The target is a PAS domain-containing protein.

Target sequence: MSIALAATGEHAIVDFERFFIYGVDLMCLAGTDARFIVVNPAFERSLGYTVAELTNRPFLDFIHPDDRDATVAEVGRLADGTPTLAFTNRYQRKDGRYVRLHWRAYPEPGTGLIYATARVDPA

Starting minibinder sequence: SARALSFEELRELIDRIRRESDPEVVAELFDEFSRRAQEEVARLASEDIQQFLDNALRSMRSLFERGDVDPEQLADALQMALAFVSYQVRRENS

Backbone model:
Amino acid sequence: MSIALAATGEHAIVDFERFFIYGVDLMCLAGTDARFIVVNPAFERSLGYTVAELTNRPFLDFIHPDDRDATVAEVGRLADGTPTLAFTNRYQRKDGRYVRLHWRAYPEPGTGLIYATARVDPA
Amino acid sequence: SARALSFEELRELIDRIRRESDPEVVAELFDEFSRRAQEEVARLASEDIQQFLDNALRSMRSLFERGDVDPEQLADALQMALAFVSYQVRRENS
Repeated sequence: MSIALAATGEHAIVDFERFFIYGVDLMCLAGTDARFIVVNPAFERSLGYTVAELTNRPFLDFIHPDDRDATVAEVGRLADGTPTLAFTNRYQRKDGRYVRLHWRAYPEPGTGLIYATARVDPA
Repeated sequence: SARALSFEELRELIDRIRRESDPEVVAELFDEFSRRAQEEVARLASEDIQQFLDNALRSMRSLFERGDVDPEQLADALQMALAFVSYQVRRENS
């Protein structure tokens, strides 16, 4: 039966992928090189950049300068295995305005991958 | 259709990467995935999506070469990237 659910085709597999694609929260995979690897469409809606723009530069480039040190420290905690339960930083939208993102993240054990979600707080 | 078949072949390569323990074989499978995925996206999607895919593949290759990800983690990242690409190809087709 479980294999039949996968075999009912793209809807079973795409339900996981559809959750990522159609999720209202920001969802991403990032690397220890401080770059987004994959972002879901909520990033484009919330920040106004294309996915190419978001993945083309380190994510610190999008963060308010005053929040960069705290963000680096939080990534360091993730790298040592401590999950992010309530972290907030400001991202500059393409239109120049800053929005506050509220992050949750779990480190993948023994890895350079960060799986993270965020919700946008109205400024 | 031919488009659906092409993405199924890409998913098969991801599954092979996930199961492989030899790093040299993983790298060969990743390079094959990259060539096929870039060819499909160049044919089917905008330059924006092509650039996204190039960025994602470069990052994943670097992480794997440095030992920062294992084959299962590499496969998971490729699966997420392919999901986004598949979504964009469907959205961009009229």

Every structure and every effect on binding described here comes from computation, not from experiment.

Binder D48, in helix 3, hydrogen-bonds to target T50 and lies near the target's similarly charged E44, while binder A81, in helix 4, grazes target V38. Can you tell whether D48→E with A81→D compromises predicted binding?

Prediction: Yes, severely, and no reliable bound arrangement emerges. A longer acid may misplace the hydrogen bond, or a charge beside valine may be costly. The starting sequence remains the working design.

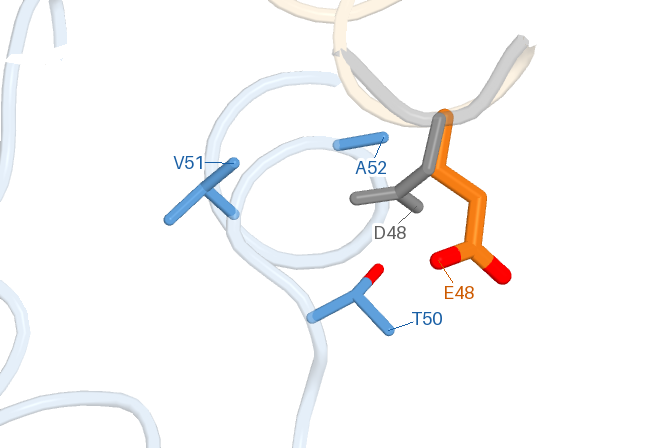
D48→E overlaid on the earlier pose, with the old side chain gray, the new one orange and target T50, V51 and A52 blue. These views use one predicted model apiece and draw its polar contacts as dashes; some don't hold up in repeat predictions, and the text doesn't count them.

Binder M80 nestles against target F20, L29, V38 and Y115, whereas binder L63 only brushes target I37, G112 and L113. Is L63→A with M80→N likely to hurt the interaction?

Prediction: Yes, badly, leaving the binder's placement uncertain. A short polar amide probably suits that hydrophobic patch poorly, although trimming the leucine may also contribute.

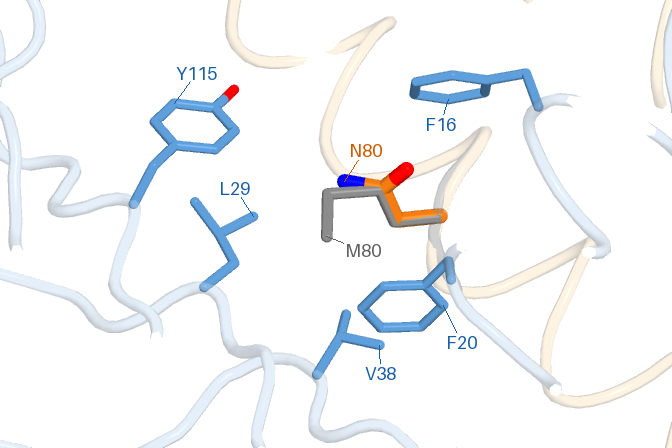
M80→N overlaid on the earlier pose, among target F20, L29, V38 and Y115.

Binder A56, within helix 3, lightly touches target I37. Is A56→P deleterious to modelled binding?

Prediction: Yes, highly deleterious, with no convincing complex. Proline lacks the backbone hydrogen needed for helical bonding, so it likely distorts this contact helix.

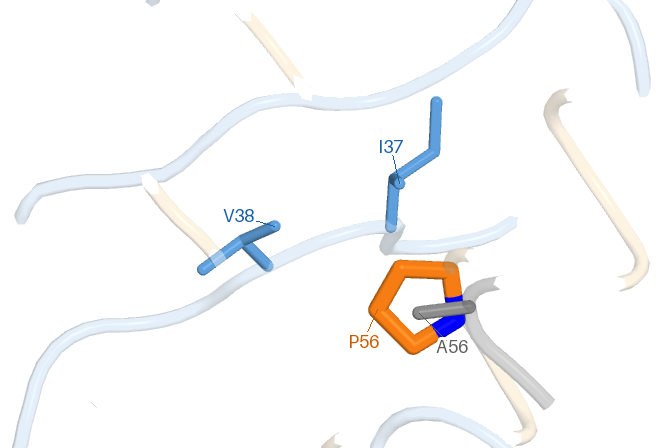
A56→P overlaid on the earlier pose, beside target I37 and V38.

The working design still has A56 at the edge of target I37, and M80 on the patch around target F20 and L29. With A56→F and M80→L, would it be expected to hold on more firmly?

Prediction: No, less firmly. The binder sits differently, with its F56 against target Y115 and its L80 against target M27, Y115 and T117. Both replacements are hydrophobic, which suggests that shape matters here as well as oiliness.

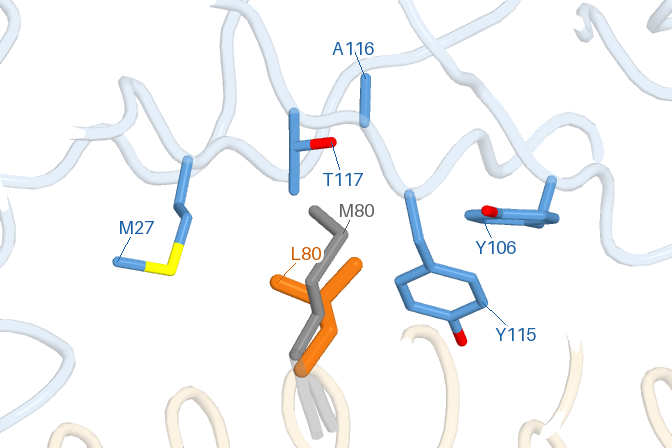
M80→L near target M27, Y115 and T117, with the old binder overlaid on the new pose.

Binder I49, in helix 3, just reaches target V51. In your view, is the I49→Y mutant a predicted gain or loss for binding?

Prediction: Seemingly a loss. The tyrosine rests on target V51, and binder A56 and F84 gain packing, but the salt bridge from binder R11 to target E17 disappears, as does the hydrogen bond from binder D48 to target T50. The extra packing apparently fails to repay those losses.

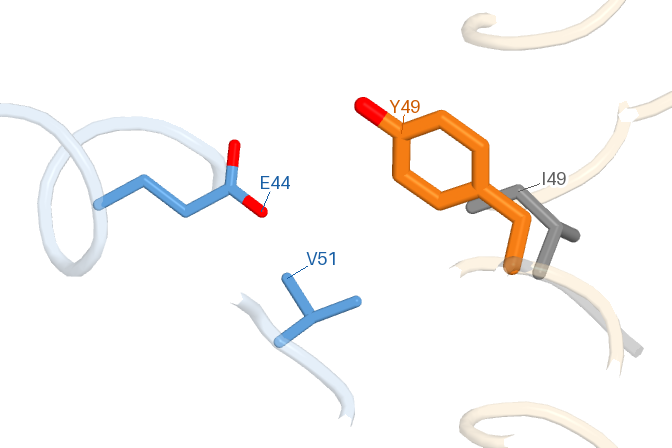
I49→Y beside target E44 and V51.

Binder F52 lies against target V38, V51 and T55, and farther along helix 3, L63 skims target I37, G112 and L113. Does F52→L with L63→V compromise computed binding?

Prediction: Yes, greatly, and the mutant has no dependable docking position. Leucine may be too small to fill the ring's place, and valine favors helices less than leucine does, so either replacement could be responsible.

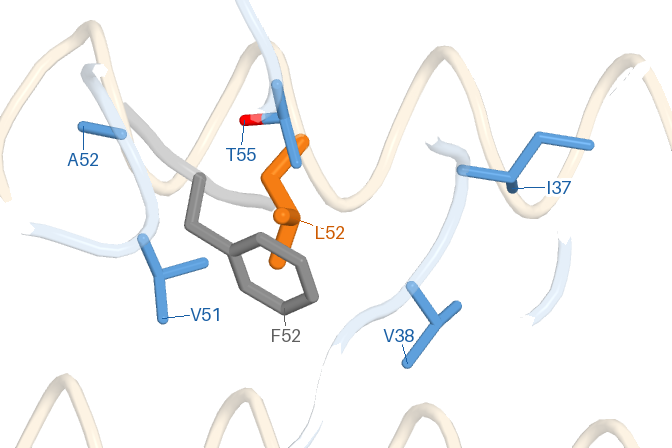
F52→L near target V38, V51, A52 and T55.

Binder F84, in helix 4, contacts target I21, P41 and V51. Could you say whether F84→Q is likely to hurt the interaction?

Prediction: No, it should help a great deal, and this mutant becomes the working design. Glutamine keeps the contacts with target P41 and V51 and adds a hydrogen bond to the backbone of target V39, while binder F52 gains contact with target A52. The likely benefit is satisfying a backbone polar group amid hydrophobic side chains, which a phenyl ring cannot do.

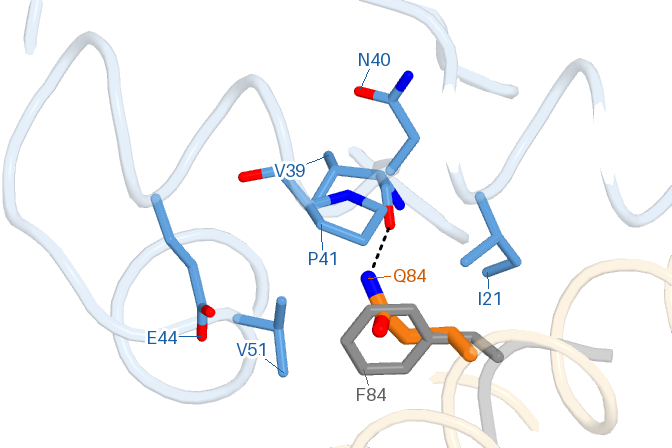
F84→Q among target I21, V39, P41 and V51.

Binder I49 has only marginal contact with target V51, as does binder A77 with target L29 and V38. Is I49→L with A77→L deleterious to predicted binding?

Prediction: Yes, deleterious. Binder L49 remains peripheral and L77 settles against target L29 and L113, but binder M80 loses target V38. The added bulk at 77 may displace the methionine one helical turn away.

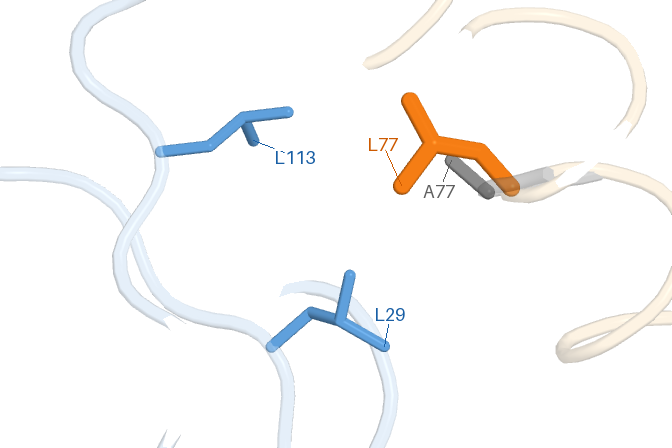
A77→L beside target L29 and L113.

Binder N55 hydrogen-bonds to target T55 and N56, and binder Y87 leans on target I21 and P41. Given N55→G and Y87→H, would the modelled binder grip more firmly?

Prediction: No, less firmly. Histidine keeps the tyrosine's partners, but glycine makes no lasting contact, and binder Q51 loses target A52. The missing hydrogen bonds and a more flexible helix 3 are plausible causes, though the smaller ring may matter too.

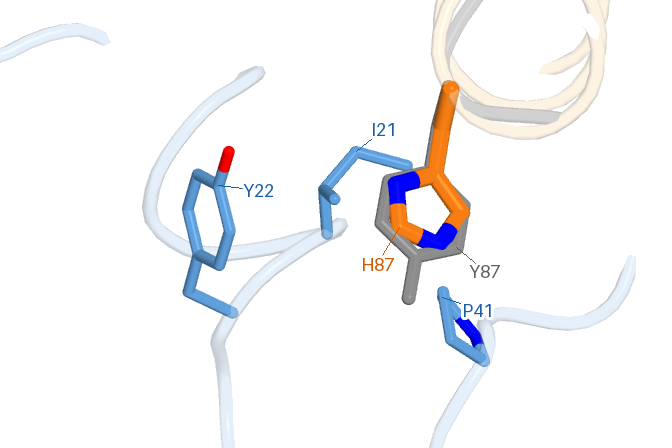
Y87→H near target I21, Y22 and P41.

Binder S59 sits against target I37, while binder R90 scarcely reaches target Y22. Would you expect S59→W with R90→N to be a gain or a loss for binding?

Prediction: Seemingly a loss. Tryptophan touches target R35 as well as I37, and the asparagine has no stable partner. The large ring may fit awkwardly, or removing the arginine's charge may weaken attraction to the target's acidic residues.

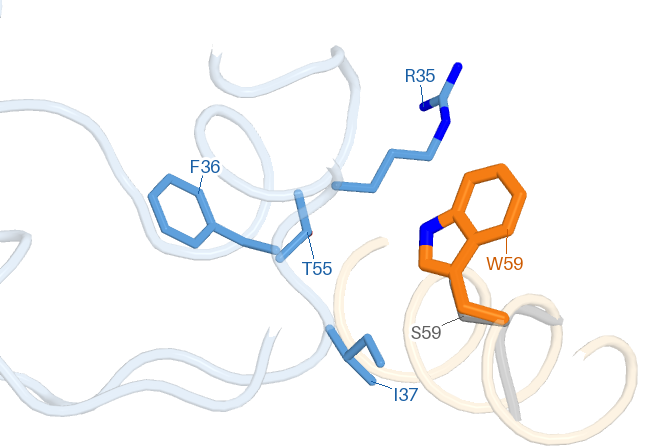
S59→W near target R35, F36 and I37.

In the working design, D48 still rests on target T50 and hydrogen-bonds to it. Can you tell whether D48→M compromises predicted binding?

Prediction: Yes, severely, and the binder can no longer be placed reliably. This lone replacement suggests that the short, hydrogen-bonding aspartate matters, in keeping with the earlier mutant that carried glutamate here.

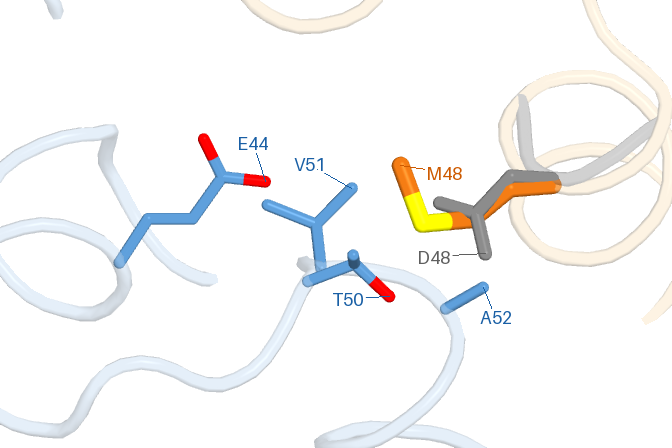
D48→M overlaid on the earlier pose, near target E44, T50 and V51.

Binder N55 hydrogen-bonds to target T55 and N56, and binder R91 now forms a salt bridge with target E44. Is N55→D with R91→G likely to hurt the interaction?

Prediction: Yes, it likely hurts a great deal. The aspartate hardly meets target T55 and N56, and the salt bridge is gone. Aspartate lacks the amide's hydrogen-bond donor and glycine has no charge to offer, so both may contribute.

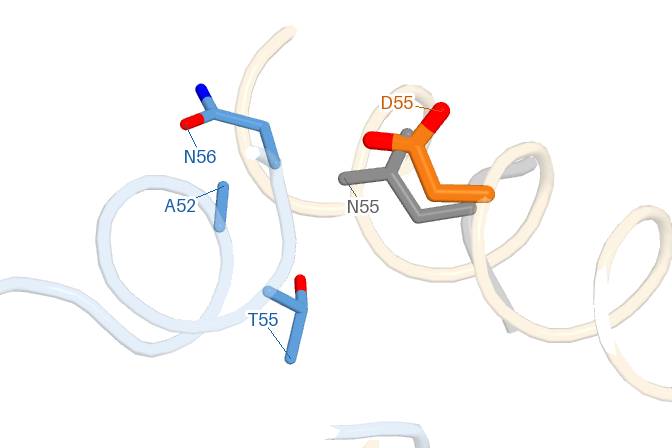
N55→D beside target A52, T55 and N56.

Binder S59 contacts target I37, whereas binder E72, in helix 4, has no consistent partner on the target. Is S59→A with E72→R deleterious to computed binding?

Prediction: No, it is advantageous, and both replacements enter the working design. Alanine stays against target I37, and the arginine finds no lasting contact. Alanine may suit the helix and its nonpolar neighbor without tryptophan's bulk, while the charge reversal could act at a distance; their shares cannot be separated.

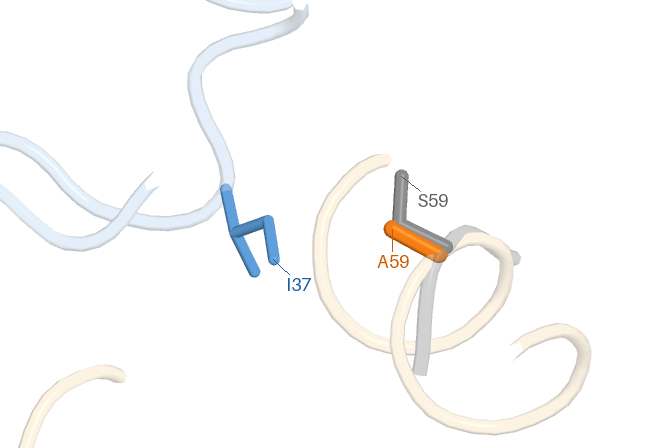
S59→A beside target I37.

Binder F52 now covers target V38, V51, A52 and T55, and binder A81 grazes target V38. With F52→D and A81→P, would the binder be expected to hold on more firmly?

Prediction: No, far less firmly, with no trustworthy bound structure. Aspartate would put a charge on a largely nonpolar surface, and proline could kink helix 4. Either might be enough.

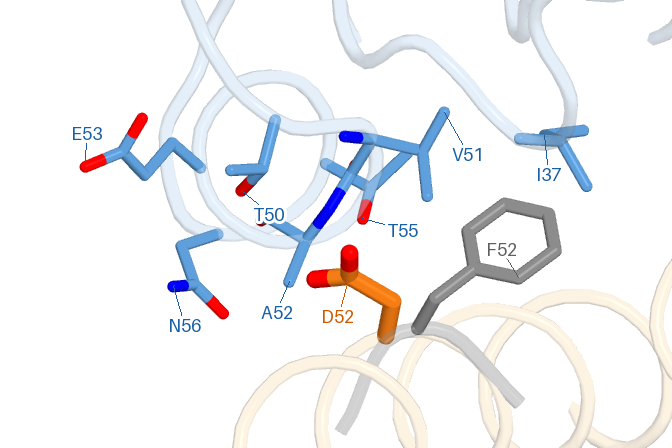
F52→D overlaid on the earlier pose, near target V51, A52 and T55.

Binder D68, in a loop, shares a backbone-to-backbone hydrogen bond with target G112, while binder V25, in helix 2, has no regular target contact. Would you call V25→R with D68→K a predicted gain or loss?

Prediction: Seemingly a gain, and the working design takes both. The lysine and binder V69 now lie against target T111, while the backbone bond and binder Q73's packing against that threonine are lost. Binder R25 has no steady target partner. A better-seated loop or the added positive charge could explain the improvement.

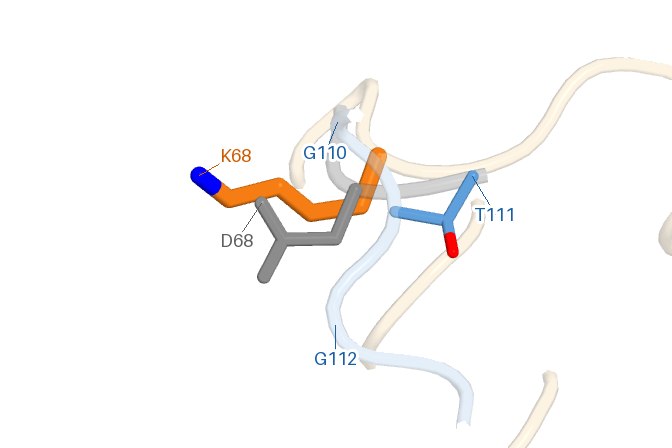
D68→K beside target G110, T111 and G112.

In binder helix 4, A81 only brushes target V38, and S86 makes no lasting target contact. Does A81→L with S86→A compromise modelled binding?

Prediction: No, binding is about the same, so the working design is unchanged. Leucine meets target V38, the new alanine stays uninvolved, and binder A56 and M80 gain contact with target I37 and Y115, respectively. There seems to be room at 81, but the contacts do not explain why filling it earns nothing.

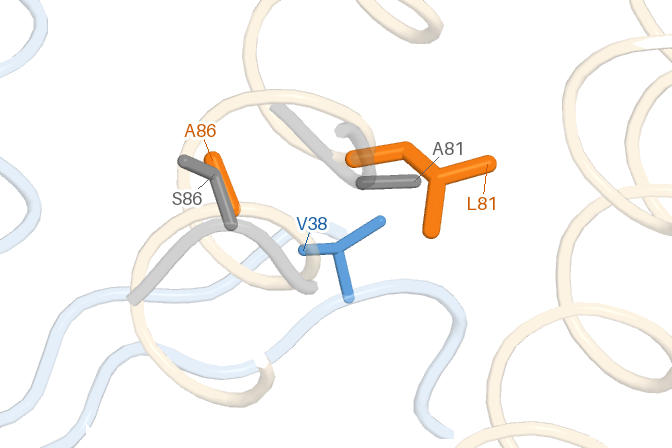
A81→L and S86→A, shown with target V38.

Binder R19, in helix 1, and R36, in helix 2, both lack persistent target contacts. Could you say whether R19→A with R36→Q is likely to hurt the interaction?

Prediction: No, it probably stays about the same, and neither replacement is kept. Neither new residue engages the target, although binder M60 picks up target L113. Losing these arginines at little cost suggests that overall positive charge is not decisive by itself.

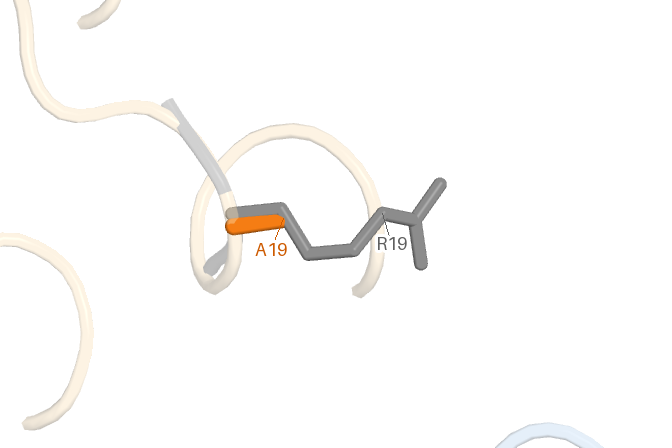
R19→A, with no target residue near enough to be drawn.

Binder M60, in helix 3, rests against target I37, while binder S86 remains without a target partner. Is M60→L with S86→A deleterious to predicted binding?

Prediction: No, it is roughly neutral, and the working design stands. Leucine preserves the contact with target I37 and alanine adds none, so position 60 appears to accept either similarly sized hydrophobic residue.

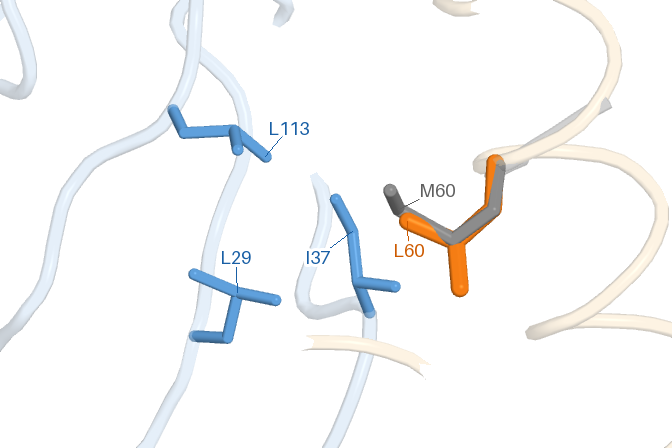
M60→L near target L29, I37 and L113.

Binder K68 lies against target T111, and binder Q88, in helix 4, hydrogen-bonds to target E44. With K68→Y and Q88→W, would the modelled binder hold the target more firmly?

Prediction: No, far less firmly, and its position becomes uncertain. Tryptophan may disrupt the polar pairing with target E44, or tyrosine may crowd the loop; the mutant does not distinguish these possibilities.

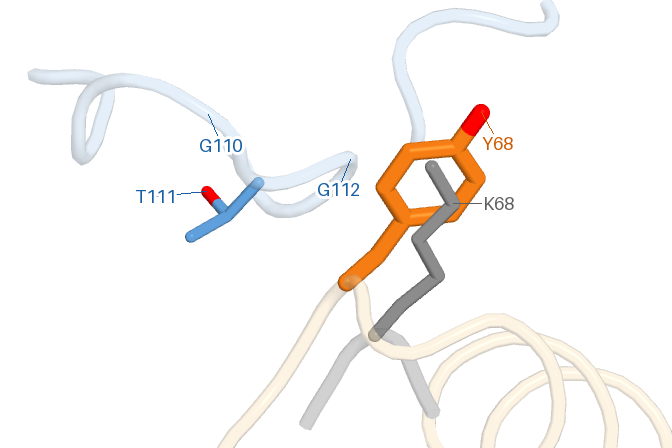
K68→Y beside target G110, T111 and G112.

The best design overall carries V25→R, S59→A, D68→K, E72→R and F84→Q, and is predicted to bind far better than the start, with a confidently modelled interface.

Final sequence: SARALSFEELRELIDRIRRESDPERVAELFDEFSRRAQEEVARLASEDIQQFLDNALRAMRSLFERGKVDPRQLADALQMALAQVSYQVRRENS

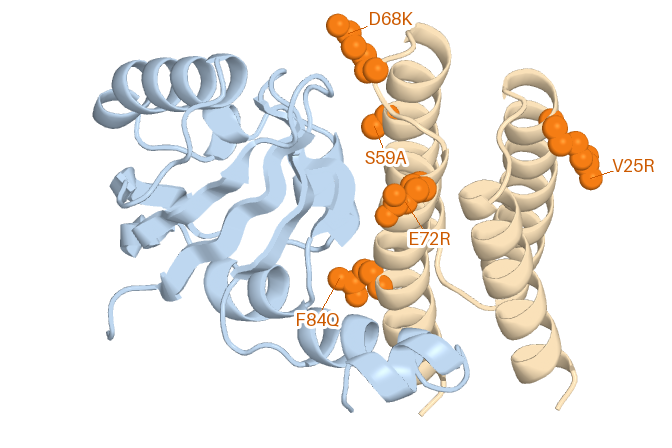
The whole final complex, with the target pale blue, the binder pale orange and side chains that differ from the start as orange spheres.

For this target, the predictions favor hydrophobic packing from binder helices 3 and 4, supported by well-placed polar groups. The packing comes from an aromatic F52 against target V38 and V51, a flexible M80 against target F20 and L29, and Y87 against target I21 and P41. Beside target I37, the binder does well with a small alanine at 59 and methionine or leucine at 60.

The clearest single gain is glutamine at binder 84, reaching the backbone of target V39. The predictions also favor keeping binder D48 for target T50, binder N55 for target T55 and N56, and binder Q88 and R91 for target E44. Lysine at binder 68 and arginines at 25 and 72 are favored too, although they, like positions 55, 88 and 91, are tested only in paired replacements.

The predictions disfavor proline or glycine in the contact helices, acids facing hydrophobic patches, and extra bulk that gains packing at the expense of established contacts.